# Reading a nanobody interface with a hemerythrin-like protein

The target is a hemerythrin-like domain-containing protein from unclassified Betaproteobacteria, possibly one domain of it: MPKTKPTTPSAIELLKQDHDYLKQAYRRFEKMDRQDRPALRALVGDVCRVLETHVKLEEELFYPAVRKVLGDEDLMHEAEIAHDFAKILVGRLKRMKVTDSAYVATFTVLCEYVMQHIKDEESEIFDKAKRRKLDLQALGRKLIARKIDLEEAK

The starting binder is a 120-residue nanobody (VHH): EVQLVESGGGLVQPGGSLRLSCAASGFTVAYYNMAWFRQAPGKEREFVAESRRSGKTDYGASVVGRFTMSRDDSKNTVYLQMNSLRAEDTAVYYCAAKNFGLSRGPANYWGQGTLVTVSS

Structure prediction before any mutation:
């Protein structure tokens, strides 16, 4: 009987799992009763926490490794600038009350930026990185370890 | 697509033991915080156990010392070993996953549940 070998998840697989959560969260947002303020606050808070952690993992570990093998500085700068925009909107949401008249609009714009960034990143960075000599499994292990540290830090 | 599939529920006598499994697909258990919750008919959902991605565990007061949660990252599966079962442990048990943060609150993903009945 063949045995199922343990799989070591690649960094791209793990980061795509974050992308899948963000896509699902945006679909939930599109369907929710936006007058249900506790549910809205909880969803927005969760998205912001996941996005902040995801961006840190990419900027600290994934992007430096990918930059070395892709050799496309414009592409990497574009990705980092997209992250800067997301960080600004996350910061605004953290300072707002769920009752602020612009809360839903601010979150909508954040989600739309994030969806476009995900599309571009997967097609321009992830697909190209898969074809290069980069140990994505070792990088995946580093992402897991760093995610643990980020969650446990104060 | 994310799925959590619980199994191992059934009928058991008081004082007995049962082991629940939760097989995950569409995400990597090692990248998530995992939890068990339960809900008895007519009652609110109750936190049972959490296994953080670090391996750290935490238990609800009603089950501490009797239940043990574990994970097998190589099988993408988590377990709940339930010992010294009591009638009040009768409930539908749910596996849950959270991408980031403490998991005693709402989870991101839920399984369908598996029924545990503790009866003589």
């Amino acid at each position: 009987m063949p045995k199922t070998k343990p799989t070591t998840p690649s960094a791209i697989e793990l980061l795509k799992q974050d992308h899948d959560y963000l896509k699902q969260a945006y679909r939930r947002f599109e369907k929710m009763d936006r007058q249900d303020r506790p549910a809205l606050r909880a969803l927005v808070g969760d998205v912001c926490r996941v996005l902040e952690t995801h961006v840190k993992l990419e900027e600290e570990l994934f992007y430096p490794a990918v930059r070395k093998v892709l050799g496309d500085e414009d592409l990497m700068h574009e990705a980092e600038i997209a992250h800067d925009f997301a960080k600004i909107l996350v910061g605004r949401l953290k300072r707002m009350k769920v009752t602020d008249s612009a809360y839903v609009a601010t979150f909508t714009v954040l989600c739309e930026y994030v969806m476009q960034h995900i599309k571009d990143e997967e097609s321009e960075i992830f697909d190209k990185a898969k074809r290069r000599k980069l140990d994505l499994q070792a990088l995946g292990r580093k992402l897991i370890a760093r995610k643990i540290d980020l969650e446990e830090a104060k | 697509e994310v799925q959590l599939v619980e199994s191992g529920g059934g009928l058991v006598q008081p004082g007995g033991s049962l082991r629940l499994s939760c097989a995950a697909s569409g995400f990597t258990v090692a990248y998530y915080n995992m939890a068990w919750f339960r809900q008895a008919p007519g009652k609110e959902r109750e936190f049972v156990a959490e296994s953080r991605r670090s391996g750290k565990t935490d238990y609800g007061a009603s089950v501490v010392g009797r239940f043990t949660m574990s994970r097998d990252d190589s099988k993408n599966t988590v377990y709940l070993q339930m010992n010294s079962l009591r009638a009040e442990d009768t409930a539908v048990y749910y596996c849950a996953a959270k991408n980031f943060g403490l998991s005693r609150g709402p989870a991101n993903y839920w399984g369908q549940g598996t029924l545990v009945t503790v009866s003589s």

The site is mostly helical and draws on three stretches of the target: L14 to Q24, D46 to L57, and L143 to E152. It mixes acidic, basic and hydrophobic side chains. At the start, the binder's CDR1 loop reaches target Q17, D18 and K147, CDR2 meets the region around E151, and CDR3 touches all three stretches.

Numbering runs sequentially along each chain and follows no antibody scheme. All structures and binding effects here are computed, not measured. Each candidate carries one or two substitutions in the binder and is compared with the current lead, the best design so far.

## F27→L and F100→D

Together, these changes are predicted to help binding, and the candidate becomes the current lead. In CDR1, L27 only grazes target Q17, as F27 did. In CDR3, F100 lay against target T53, L150 and E151, whereas D100 rests against R49 and hydrogen-bonds to T53.

A small polar residue plausibly suits these neighbours, although it brings negative charge near E151. Binder A30 also gains contact with I144, while G101 loses a backbone hydrogen bond to E151. Neither substitution can take the credit alone.

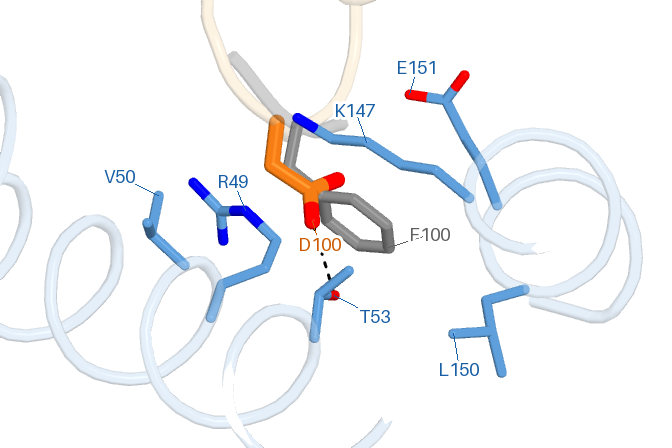
F100→D near target R49, T53, L150 and E151, with the old side chain gray, the new one orange and target residues blue. In every panel, a dashed line is a polar contact in that particular model; only those that persist from model to model count as bonds in the text.

## Y32→W

With this CDR1 substitution, predicted affinity goes up, and W32 is carried forward. Tyrosine hardly reached target Q17, but tryptophan lies against it and forms a hydrogen bond. The indole offers both a broad face and an NH donor, a good match for a glutamine amide. That probably outweighs the loss of binder Y31's backbone hydrogen bond to K147.

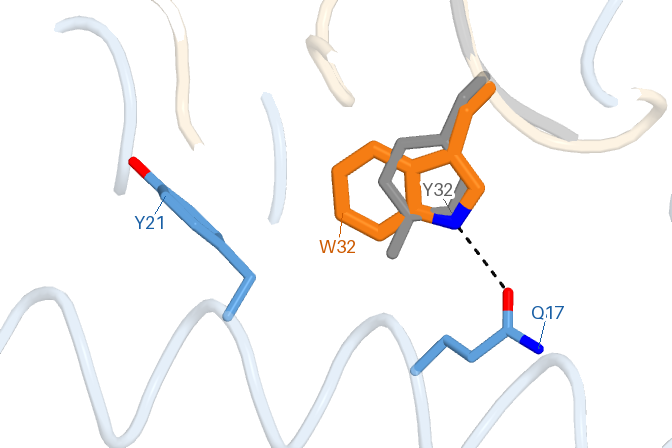
Y32→W beside target Q17 and Y21.

## P106→G

Against the current lead, this variant is predicted to bind tighter, so it takes over. Neither residue at this CDR3 position makes lasting contact with the target. The gains come elsewhere: binder K98 forms a salt bridge with target D46, and Y31 and N99 gain backbone hydrogen bonds to K147. Replacing rigid proline with flexible glycine may let the loop settle into a better fit.

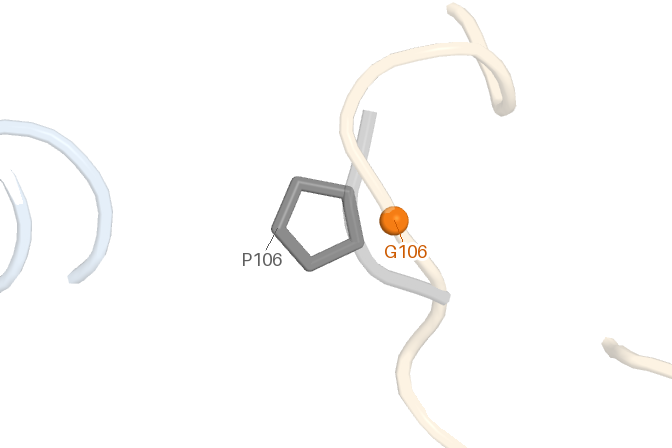
P106→G, with no target residue close enough to be drawn.

## T28→S and D100→Y

Engineered into the current lead, this pair is expected to loosen binding greatly, and it is dropped. The candidate has no reliable modelled placement on the target, so its contacts cannot be read.

In the lead, CDR1's T28 touches target P9 and L14 and hydrogen-bonds to Q17. Serine keeps the hydroxyl but lacks the methyl group. Tyrosine gives up the charge of D100, which in this lead also forms a salt bridge with K154. Either change could be responsible.

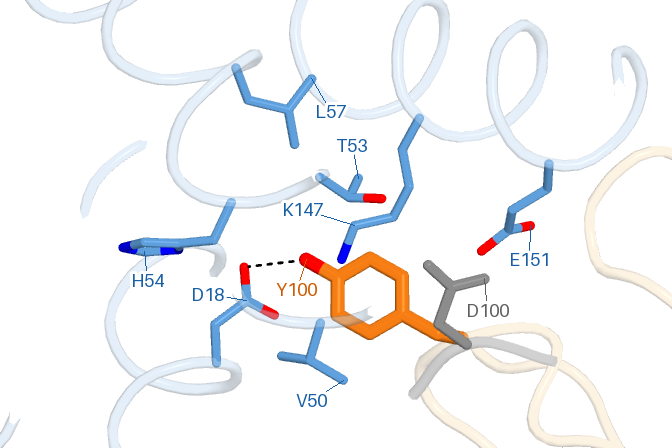
D100→Y near target T53, L57, K147 and E151.

## L27→Y and S54→D

This pair is likely a large setback for binding, and the lead stands. Again, no trustworthy arrangement of the complex emerges. Binder L27 only brushed target Q17, and CDR2's S54 only brushed I148 and E152. An aspartate near E152 could be repelled, but this candidate cannot separate that from the effect of the tyrosine.

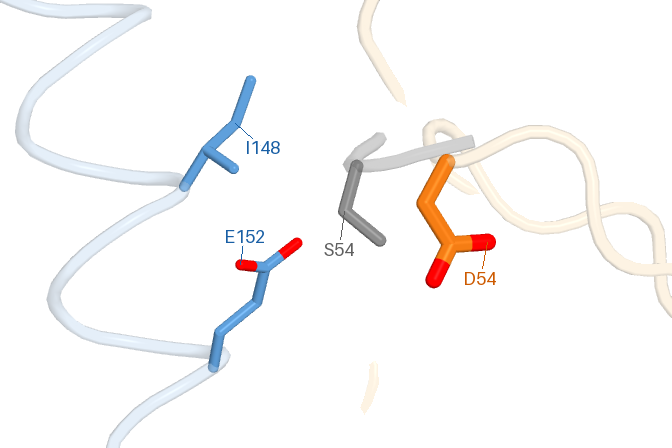
S54→D beside target I148 and E152.

## Y109→F

This change at the end of CDR3 is predicted to hurt binding, so Y109 stays. Both rings sit against target Q24, and the local contact does not explain why the hydroxyl matters. Further along the binder loop, N99 loses its backbone hydrogen bond to K147, and D100 trades its bond to T53 for a salt bridge with R49. The cost may lie in that rearrangement.

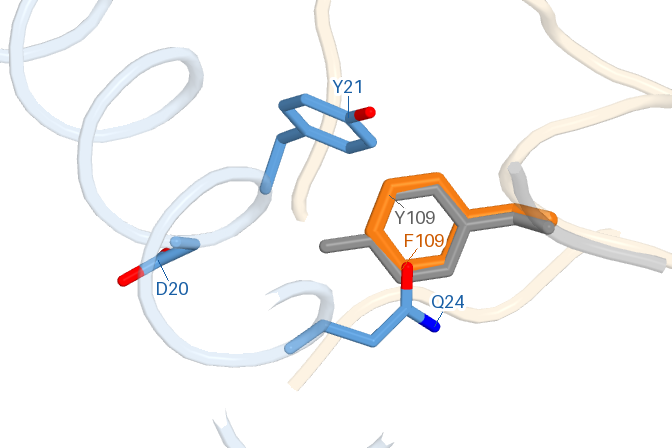
Y109→F beside target D20, Y21 and Q24.

## N33→D

Predicted affinity falls sharply with this CDR1 substitution, which is discarded. N33 hydrogen-bonds to target E151, while D33 puts a negative charge beside it. The two side chains are almost the same shape, so the likely cause is that a hydrogen-bond donor has become a repelling carboxylate. Binder W32 also loses its packing with Q17.

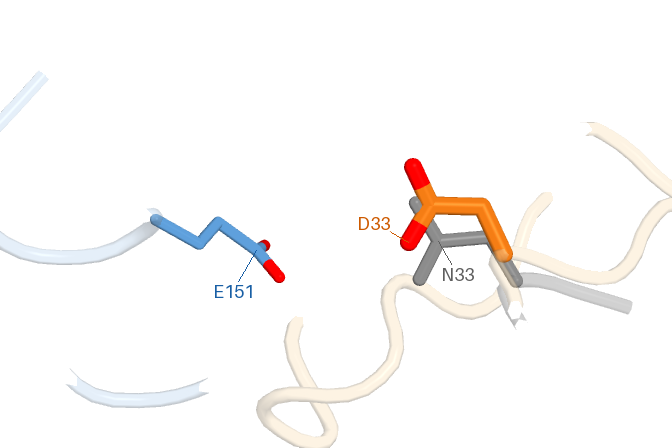
N33→D beside target E151.

## K98→S

Compared with the current lead, this variant is predicted to bind much more weakly, and K98 is retained. The lysine, early in CDR3, forms a salt bridge with target D46 despite the nearby positive charge of R49. Serine is short and neutral, and holds no steady contact.

Binder Y31 and N99 lose their backbone bonds to K147. D100 leaves T53 and pairs with R49, but also comes near the negative D46. The lysine therefore seems to help position the loop as well as supply a charge pair.

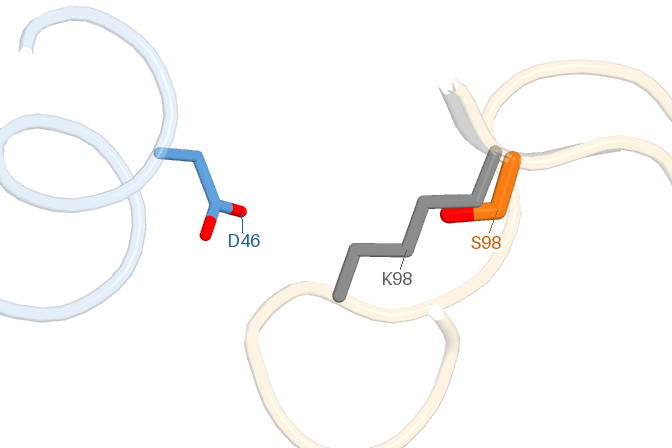
K98→S near target D46.

## D100→W

Placed in the current lead, this substitution is expected to weaken binding severely, and it is not kept. No dependable bound structure is found. Tryptophan cannot reproduce the way D100 pairs with target K154 while hydrogen-bonding to T53, and it may crowd the site.

This suggests that tyrosine here could have been enough to spoil the earlier pair. The starting phenylalanine did fit, however, so aromatic rings are not excluded in every setting.

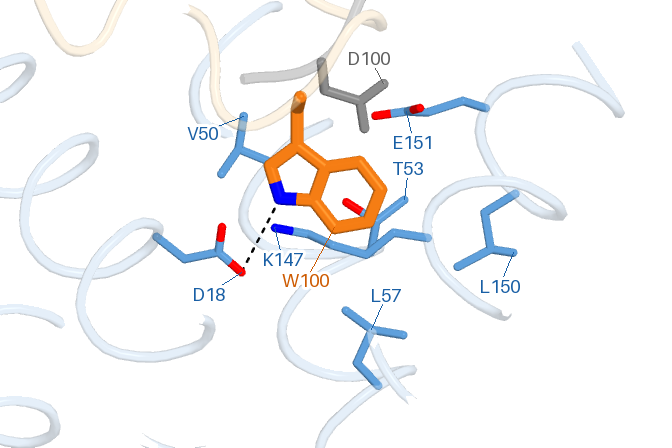
D100→W among target V50, T53, K147, L150 and E151.

## R52→K and N108→Y

These substitutions are likely a major step back for binding, and neither is adopted. The prediction does not settle on a credible complex. In the lead, CDR2's R52 lies along target E151 and forms a salt bridge with it, while CDR3's N108 rests against Y21. Lysine keeps the charge but loses arginine's flat, multi-donor tip, and tyrosine adds bulk at 108. The blame cannot be divided between them.

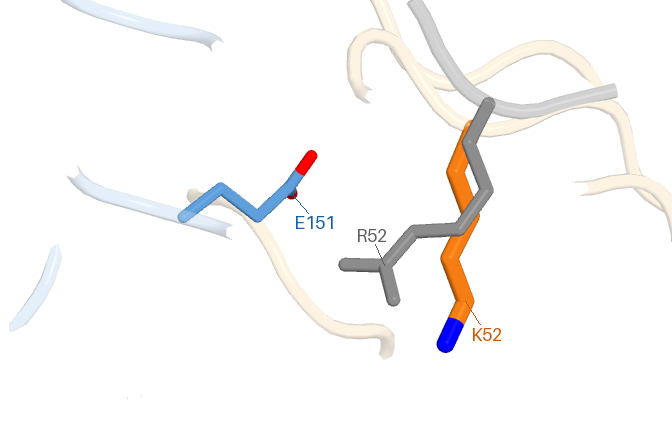
R52→K beside target E151, with the variant laid onto the earlier design's pose.

## L27→Y

On its own, this change is predicted to hurt binding badly, so L27 remains. Tyrosine skims target Q17 just as leucine does, which leaves the result unexplained locally. In CDR3, D100 gains a backbone hydrogen bond to R49, but K98 loses its salt bridge with D46.

Tyrosine can thus account for a large loss without S54→D, and the effect of that aspartate remains unknown.

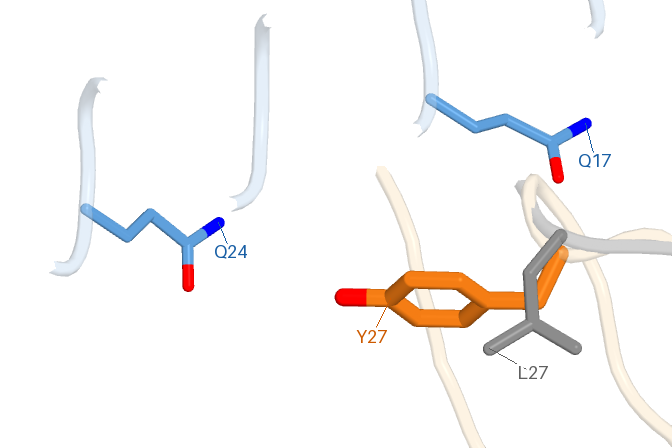
L27→Y near target Q17 and Q24.

## G26→S

Predicted affinity stays about level with this substitution, and the lead is unchanged. Glycine and serine both make only glancing contact with target Q17. Binder A30 gains contact with I144 and S54 hydrogen-bonds to E152, with no clear net benefit. This edge of CDR1 appears to have room for a small side chain.

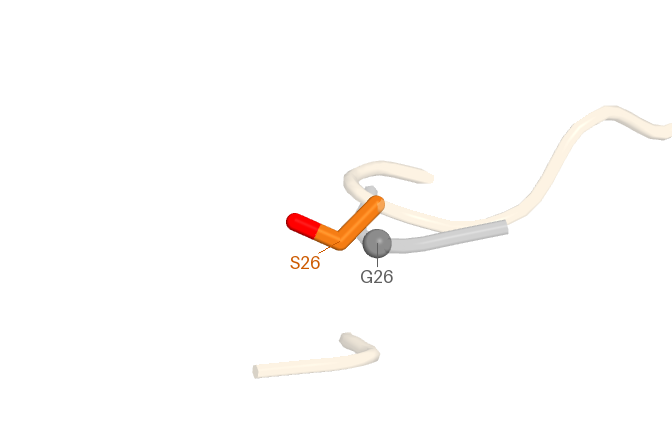
G26→S, with no target residue close enough to be drawn.

## W32→Y and G101→L

Set against the current lead, this variant is predicted to bind far more weakly and is set aside. Returning to tyrosine gives up the hydrogen bond and close packing with target Q17. In CDR3, G101 scarcely touched R49 and E151, whereas leucine presses against E151.

Binder N99 loses its backbone bond to K147, D100 shifts from T53 toward R49 and D46, and R104 approaches the like-charged R49. The earlier Y32→W result suggests that the reversal contributes, but leucine's share is unknown.

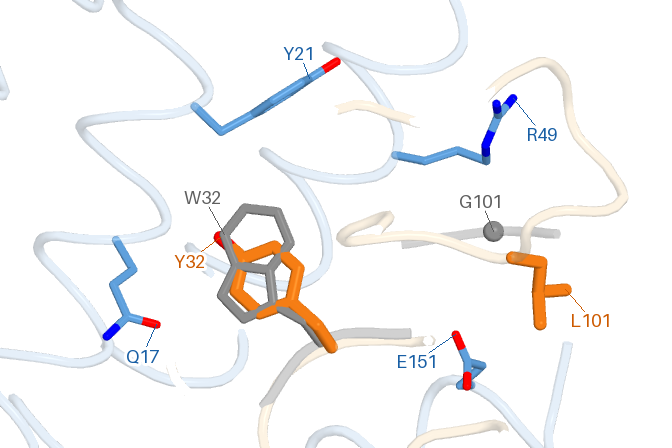
W32→Y and G101→L with target Q17, Y21, R49 and E151.

## R53→F

Introduced into the current lead, this CDR2 substitution is expected to loosen binding considerably, so R53 stays. Arginine lies across target K147 and I148 and forms a salt bridge with E151. Phenylalanine touches all three and removes the like-charge clash with K147, but cannot make the bridge.

The bonds from binder N33 to E151 and from K98 to D46 also disappear. Packing alone appears to be a poor replacement for charge pairing here.

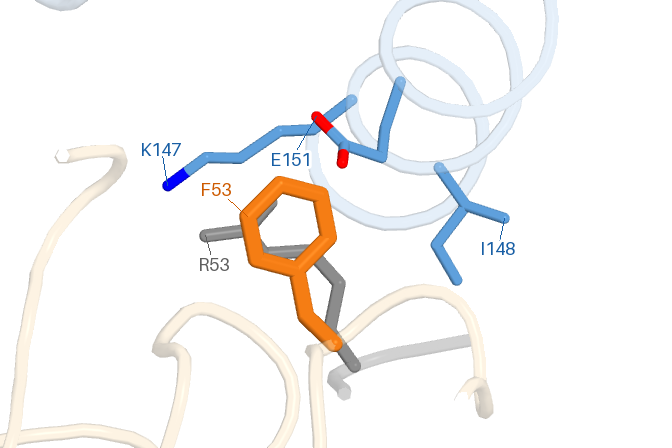
R53→F against target K147, I148 and E151.

## N33→R and G101→P

This pair is likely a serious setback for binding, and the lead is kept. R33 replaces a hydrogen bond to target E151 with a salt bridge, while P101, like glycine, only grazes E151. Meanwhile binder R53 loses contact with I148, and K98 loses its bridge to D46.

A third arginine may crowd R52 and R53, or proline may distort CDR3. Either way, a new salt bridge does not guarantee a better design.

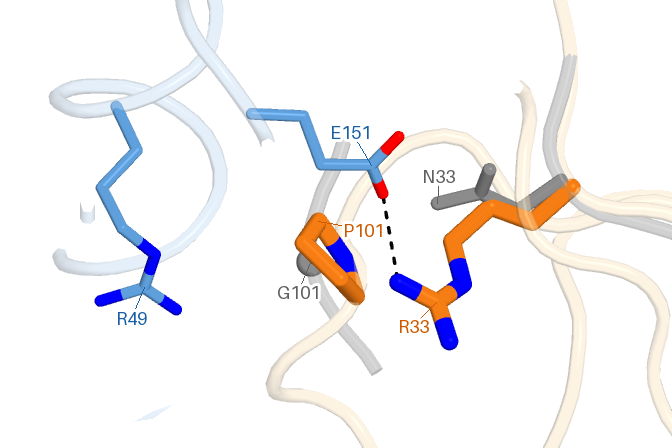
N33→R and G101→P near target R49 and E151.

## The final design

The best design carries F27→L, Y32→W, F100→D and P106→G: EVQLVESGGGLVQPGGSLRLSCAASGLTVAYWNMAWFRQAPGKEREFVAESRRSGKTDYGASVVGRFTMSRDDSKNTVYLQMNSLRAEDTAVYYCAAKNDGLSRGGANYWGQGTLVTVSS

It is predicted to bind far better than the starting nanobody, with a confidently modelled interface.

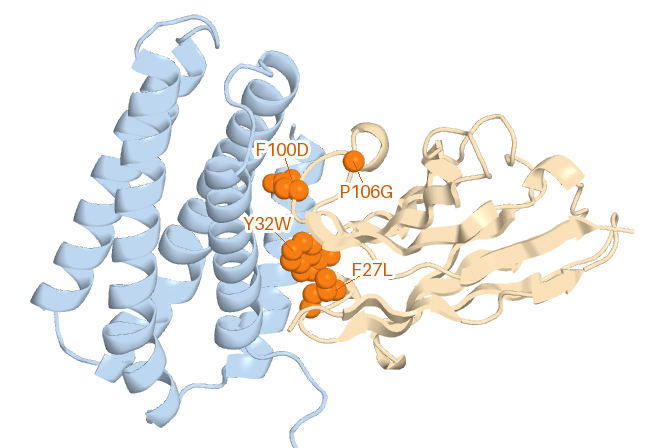
The final complex, with the target pale blue, the binder pale orange and side chains that differ from the start as orange spheres.

## What this target wants from a binder

The predictions favor hydrogen-bond donors and positive charge around target E151, supplied by binder N33, R52 and R53. They also favor a long basic side chain at 98 to reach D46, and tryptophan at 32 against Q17. At 100, aspartate fits among R49, T53 and K154, although it arrived together with L27.

Binder T28 engages P9, L14 and Q17, while Y31 and N99 each hydrogen-bond to both D18 and K147. These residues hold much of the modelled interface, but none was changed alone. Away from direct contact, glycine is favored over proline at 106.

The predictions argue against an acid at 33, serine at 98, tyrosine at 27, tryptophan at 100, and phenylalanine at 53 or 109. Leucine and proline at 101 appeared only in unfavorable pairs, so glycine is the cautious choice. Several large predicted losses coincide with a broken bridge between K98 and D46, making it worth checking even after a distant substitution.